Interviewer: The target is the bacterial large ribosomal subunit protein uL18: MPKDKNSQRLRNVRHARVRKKVEGSPEQPRLCVFRSLKSIYAQVIDDSQGHTLASASSRESAISGAKSTGKTNSANQVGKLIAERAVSNGVSKVVFDRGGYKYHGRVKALADGAREGGLTF

The starting binder is a nanobody: EVQLVESGGGLVQPGGSLTLSCAASGFTVSKLDMAWYRQAPGKKRELVAYINGTGSILYMKSVKGRFTISRDNAKNSVYLQMNSLRAEDTAVYYCAAHDDEYTKRYWGQGTLVTVSS

The two are predicted to dock like this:
């Protein structure tokens, strides 16, 4: 019997899930998520040039200085920040790349923040 | 048992290049997020490069354009190609693997890179 509840999947990850690829375009760059244990990162990428058009992370002082707000709120703030930076660089529409993570928790919060910050996806 | 073994560190002159390797056992590198971190003496360990399960890559700003992370699934290994090395790149470099839920992180023992004349 597999012992795998979500929390028990940490050890030798026999989980064979193949992560989906998401492709952006020059007109609709890719908003990509990277999630670590304590931090969340986002990039807006022009895949045709390999350029990062905007980036943001929960480790930035503007976000980490808002202590006691928790990981989900920090992820929402990262979403707002990446959106502000992307809009400033002329980007309004993106393709959201979950990075292979489930769309809930911190990943969903980041997406919500990005939409609130002016990105369409 | 999950193991990560780094190699390829050494002494190099400024402007030089090194390739770091991370051989993994006990899991498949394509199934987890993989990353390189570094720790300079007296400094906190910091993220250098990150490759997630879909192959998207994140670099710290000071190394972007100079370092390249890659994954070789056939050899179950992750690499860090470091070009145009600077004295500030001197550090112990660590390979890391992150679970999907990020409830556990595995570390290698590290490999020392020294950039000096």
């Amino acid at each position: 019997m597999p012992k795998d509840k979500n929390s028990q999947r940490l050890r030798n990850v026999r989980h064979a899930r193949v992560r989906k690829k998401v492709e952006g375009s020059p007109e609709q760059p890719r908003l990509c998520v990277f999630r670590s244990l304590k931090s969340i990162y986002a990039q807006v990428i022009d895949d045709s040039q390999g350029h990062t058009l905007a980036s943001a992370s929960s480790r930035e002082s503007a976000i980490s200085g808002a202590k006691s707000t928790g990981k989900t709120n920090s992820a929402n703030q990262v979403g707002k920040l990446i959106a502000e930076r992307a809009v400033s660089n002329g980007v309004s529409k993106v393709v959201f790349d979950r990075g292979g993570y489930k769309y809930h928790g911190r990943v969903k919060a980041l997406a919500d923040g990005a939409r609130e910050g002016g990105l369409t996806f | 048992e999950v193991q990560l073994v780094e190699s390829g560190g050494g002494l190099v002159q400024p402007g030089g290049s090194l390739t770091l390797s991370c051989a993994a056992s006990g899991f498949t590198v394509s199934k987890l997020d993989m990353a390189w971190y570094r720790q300079a003496p007296g400094k906190k360990r910091e993220l250098v490069a990150y490759i997630n399960g879909t192959g998207s890559i994140l670099y710290m700003k000071s190394v972007k354009g100079r370092f390249t992370i890659s994954r070789d699934n056939a050899k179950n290994s992750v690499y860090l190609q470091m070009n145009s090395l600077r004295a500030e790149d001197t550090a112990v470099y660590y390979c890391a693997a992150h679970d999907d839920e990020y409830t556990k992180r595995y570390w290698g023992q590290g490999t020392l890179v020294t950039v000096s004349s």

Where do they meet?

Designer: The binder's CDR2 covers target Phe34, reaching target Arg30, Tyr41 and Gln43 on neighboring strands. CDR1 and CDR3 meet the target loops around Tyr101 and Ser36. Numbering is sequential along each chain, not an antibody scheme. All structures and outcomes here are computed, with no experimental check.

Interviewer: Each variant mutates the parent sequence, meaning the best binder so far. What does Arg105 to Glu do?

Designer: It is computed to be favorable and is carried forward. In CDR3, arginine only grazes target Leu37, whereas glutamate rests against it and hydrogen bonds to its backbone. The binder also shifts, so the benefit may extend beyond that bond.

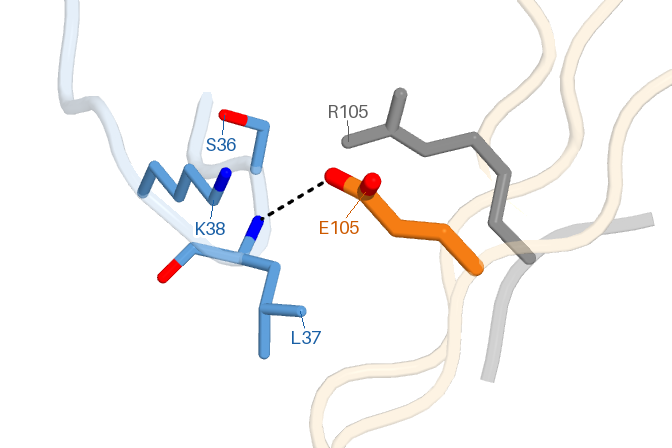
Arg105 to Glu, with the old side chain gray, the new one orange, and target Ser36, Leu37 and Lys38 blue. Dashes in these pictures mark polar contacts in a single prediction; the discussion ignores those that don't recur across predictions.

Interviewer: And Ile57 to Asn, in CDR2?

Designer: The predicted effect is strongly negative. Both residues merely brush target Phe34 and Gln43, and binder Tyr50 even gains contacts, so the interface doesn't explain the loss.

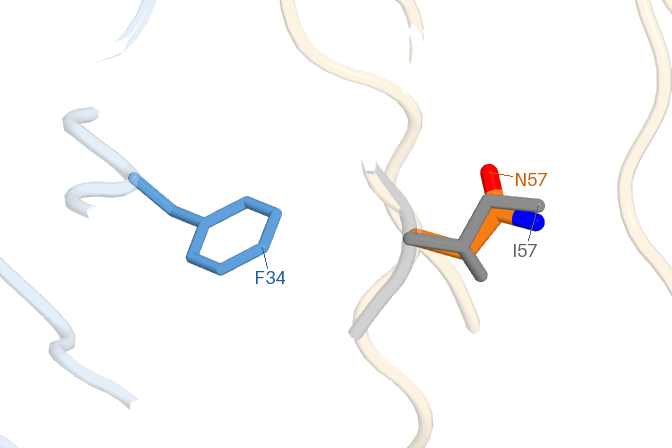
Ile57 to Asn beside target Phe34.

Interviewer: What about Gly53 to Lys with Thr54 to Met?

Designer: This CDR2 pair is predicted to be helpful and joins the parent sequence. Glycine hardly reaches the target, while lysine lies against target Gly100. Methionine extends threonine's contact with target Gly99 to Gly100. Longer side chains may cover this glycine loop better, but the pose shifts, binder Asn52 leaves target Gly99, and neither mutation can be credited alone.

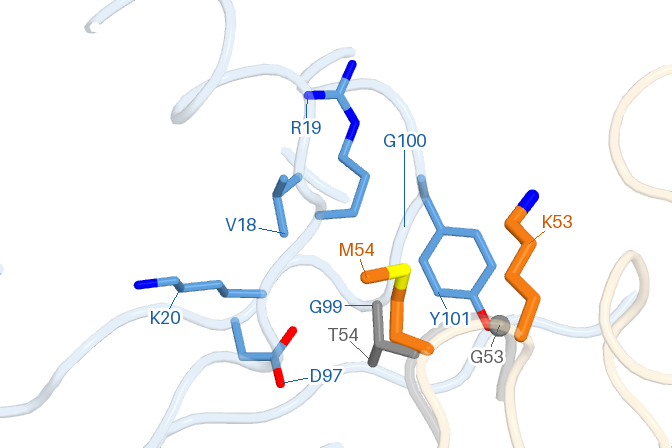
Gly53 to Lys and Thr54 to Met near target Arg19, Gly99, Gly100 and Tyr101.

Interviewer: Next door, how does Asn52 to Tyr fare?

Designer: It is computed to be very unfavorable. Asparagine hydrogen bonds to the backbone of target Val33 and sits against Phe34. With tyrosine there is no reliable binding pose, perhaps because the ring cannot fit so near the strand.

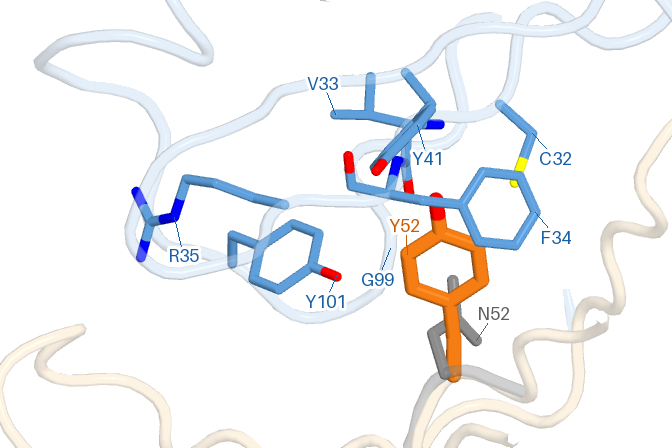
Asn52 to Tyr, overlaid on the parent pose, near target Val33 and Phe34.

Interviewer: Ile57 to Pro together with Thr103 to Trp?

Designer: Together they are predicted to be very harmful. In the parent sequence, Ile57 skims the target and Thr103, in CDR3, contacts target Leu37; the variant cannot be placed with confidence. Proline could distort CDR2, or tryptophan could crowd the interface.

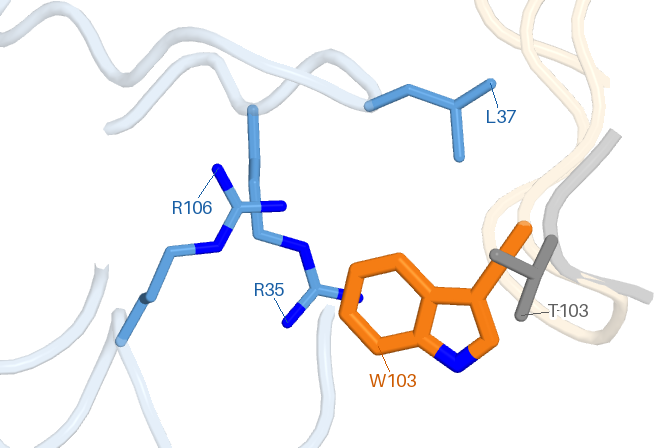
Thr103 to Trp, overlaid on the parent pose, near target Arg35, Leu37 and Arg106.

Interviewer: And Thr103 to Ala alone?

Designer: The predicted effect is positive, and alanine is kept. It makes less contact with target Leu37 than threonine does, so the contacts don't account for the gain, though they suggest that close packing here is dispensable.

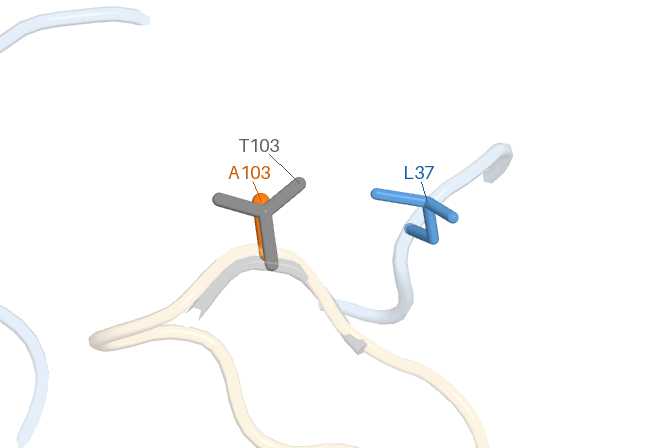
Thr103 to Ala beside target Leu37.

Interviewer: What happens with Glu105 to Phe?

Designer: That is computed to be strongly unfavorable. Glutamate now simply rests on target Leu37. Phenylalanine covers that residue and Ser36, and contacts appear elsewhere, but binder Asn52 loses its hydrogen bond to target Val33. The ring may gain its contacts at CDR2's expense.

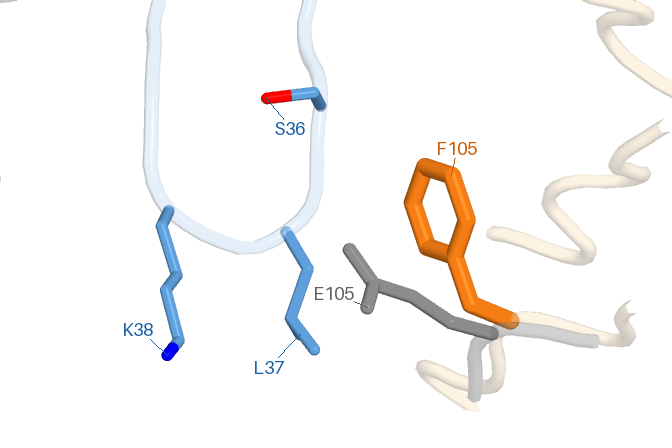
Glu105 to Phe with target Ser36, Leu37 and Lys38.

Interviewer: Leu58 to Thr, in CDR2?

Designer: It is predicted to be very harmful. Leucine nestles among target Phe34, Tyr41 and Gln43, and threonine leaves the pose uncertain. A shorter, more polar side chain probably covers this largely aromatic patch poorly.

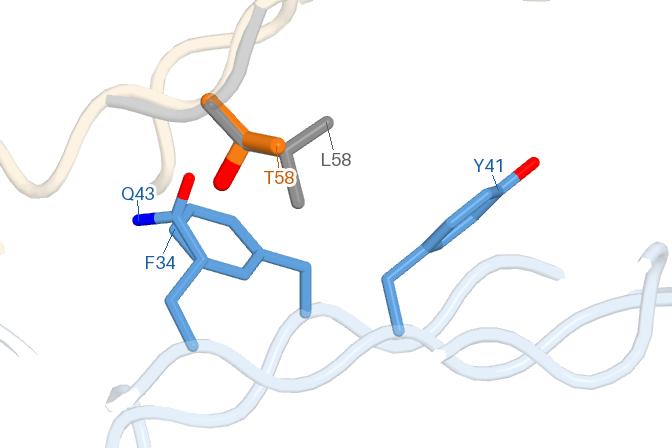
Leu58 to Thr, overlaid on the parent pose, with target Phe34, Tyr41 and Gln43.

Interviewer: How about Lys53 to Leu plus Ile57 to Thr?

Designer: The pair has a large negative predicted effect. Leucine keeps lysine's contact with target Gly100 but not Tyr101, while position 57 stays peripheral. The binder shifts, and its Asp100 trades contact with target Tyr101 for a salt bridge to target Arg106. Either mutation could be responsible.

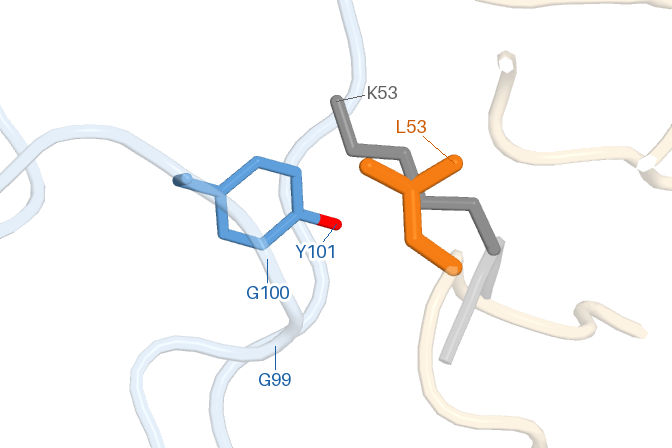
Lys53 to Leu beside target Gly99, Gly100 and Tyr101.

Interviewer: Asp33 to Leu with Ser56 to Glu?

Designer: This combination is computed to be highly unfavorable. Asp33, in CDR1, hydrogen bonds to target Tyr101, and Ser56, in CDR2, to target Arg30. No convincing pose remains after the change. Leucine's side chain cannot hydrogen bond and glutamate may be too long, but their effects can't be separated.

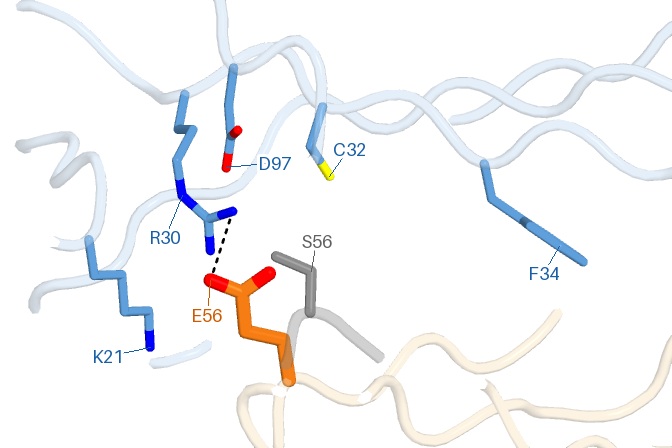
Ser56 to Glu near target Arg30, Phe34 and Asp97.

Interviewer: What does Asn52 to Asp do?

Designer: It is predicted to be very harmful. The bond to target Val33 disappears, contact with target Phe34 fades, and binder Met54 leaves target Gly100, despite gains elsewhere. Aspartate has asparagine's shape but is charged and lacks its hydrogen bond donor, which the target backbone may need.

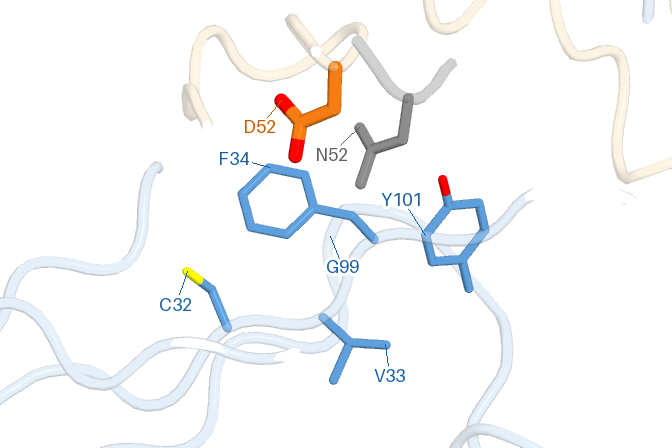
Asn52 to Asp near target Val33, Phe34 and Gly99.

Interviewer: And Tyr50 to Lys, also in CDR2?

Designer: The predicted effect is sharply negative. Tyrosine lies against target Phe34 and hydrogen bonds to the backbone of target Arg35. Lysine yields no dependable pose, plausibly because a flexible, charged chain cannot replace the ring's broad surface.

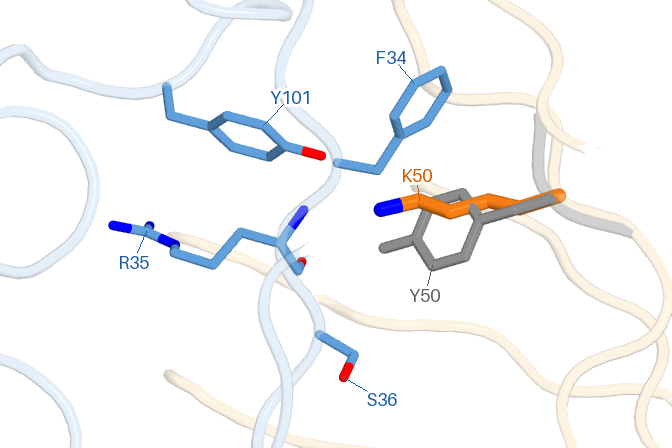
Tyr50 to Lys, overlaid on the parent pose, near target Phe34 and Arg35.

Interviewer: Leu58 to Tyr?

Designer: Tyrosine is computed to be very unfavorable. Leucine's fit against target Phe34, Tyr41 and Gln43 gives way to an uncertain placement. An aromatic patch need not welcome another ring; shape seems to matter more here.

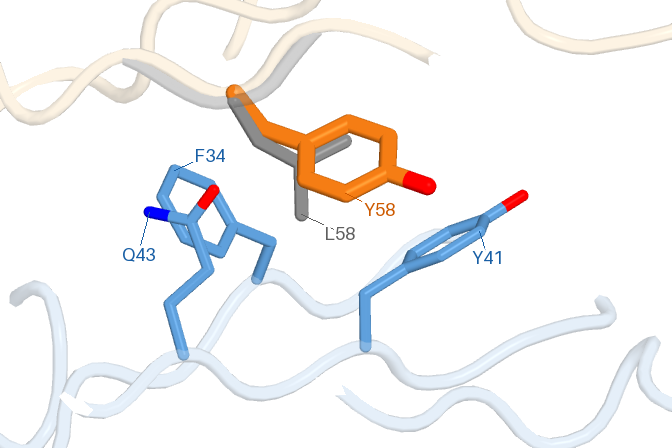
Leu58 to Tyr, overlaid on the parent pose, with target Phe34, Tyr41 and Gln43.

Interviewer: What about Asn52 to Gln?

Designer: It is predicted to be harmless but no improvement, so asparagine stays. Glutamine preserves the bond to target Val33 and the contact with Phe34, while other contacts come and go. Set beside aspartate and tyrosine, this suggests that the amide is what counts.

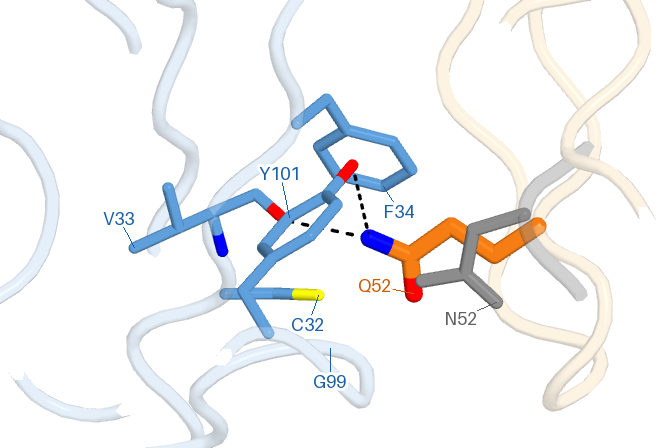
Asn52 to Gln, with the parent overlaid on the new pose, near target Val33, Phe34 and Gly99.

Interviewer: Glu105 to Leu?

Designer: The predicted effect is negative. Leucine makes only glancing contact with target Leu37, although binder Met60 and His98 gain contacts. Glutamate fares better than arginine, phenylalanine and leucine, possibly because its charge suits nearby target Lys38, though no salt bridge is predicted.

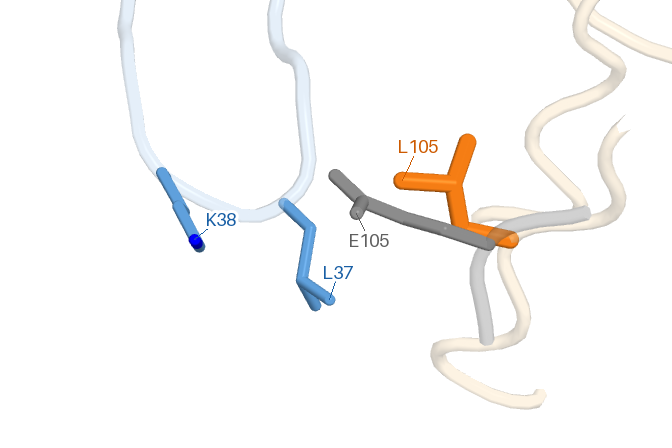
Glu105 to Leu beside target Leu37 and Lys38.

Interviewer: How does Leu58 to Val fare?

Designer: Valine is predicted to be very harmful, and the binder has no trustworthy pose. Being hydrophobic appears insufficient: spanning target Phe34, Tyr41 and Gln43 probably takes leucine's length and branching.

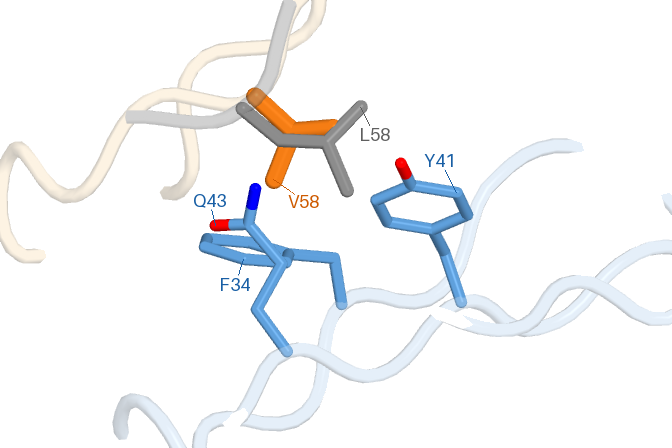
Leu58 to Val with target Phe34, Tyr41 and Gln43.

Interviewer: Tyr50 to Asn combined with Gly55 to Glu?

Designer: The variant is computed to be strongly unfavorable. Glutamate forms a salt bridge with target Lys21, which glycine scarcely reaches. Asparagine, however, loses tyrosine's bond to target Arg35 and most of its contact with Phe34. That loss may outweigh the bridge, though neither mutation is seen alone.

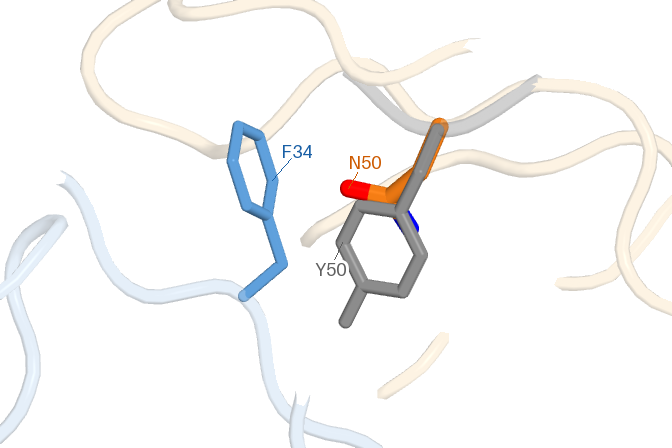
Tyr50 to Asn, with the parent overlaid on the new pose, beside target Phe34.

Interviewer: And Ser56 to Gly?

Designer: Its predicted effect is strongly negative. Serine hydrogen bonds to target Arg30 and leans on Phe34; glycine loses the bond and hardly meets the ring. The small hydroxyl seems important, and glycine may also loosen the loop.

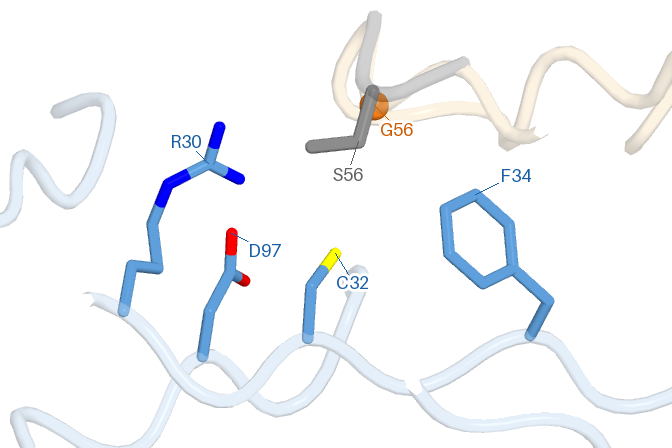
Ser56 to Gly near target Arg30 and Phe34.

Interviewer: Which design is best overall?

Designer: The one carrying Gly53 to Lys, Thr54 to Met, Thr103 to Ala and Arg105 to Glu: EVQLVESGGGLVQPGGSLTLSCAASGFTVSKLDMAWYRQAPGKKRELVAYINKMGSILYMKSVKGRFTISRDNAKNSVYLQMNSLRAEDTAVYYCAAHDDEYAKEYWGQGTLVTVSS

It is predicted to be far better than the start, with a confidently modelled interface.

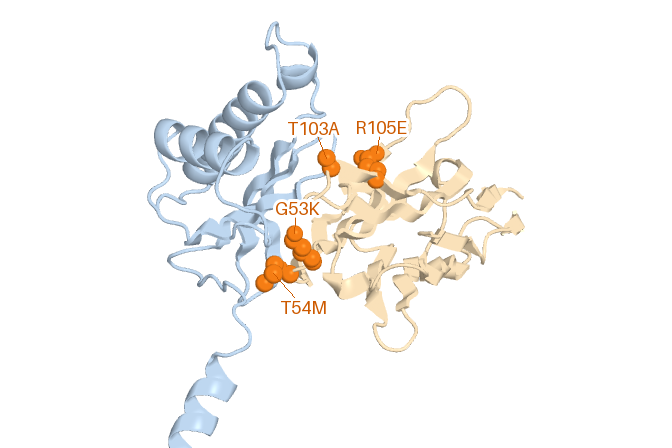
The final complex, with the target pale blue, the binder pale orange and side chains that differ from the start as orange spheres.

Interviewer: So what does this target want from a binder?

Designer: The predictions favor a CDR2 fitted closely around target Phe34. On the binder, that means tyrosine at 50 and an amide at 52, both bonding to the target backbone, serine at 56 for target Arg30, and leucine at 58 for the aromatic patch. Around that core they favor Lys53 and Met54 together over the target's glycine loop, a small alanine at 103, and glutamate at 105 beside target Leu37. Binder Asp33 and Asp100 supply polar contacts to target Tyr101 and Arg35 respectively, though no variant isolates their value.

The predictions argue against a ring or negative charge at 52, shorter or aromatic residues at 58, hydrophobic residues at 105, and replacing binder Ile57, however little it touches. New contacts elsewhere do not appear to repay a disturbed CDR2 core.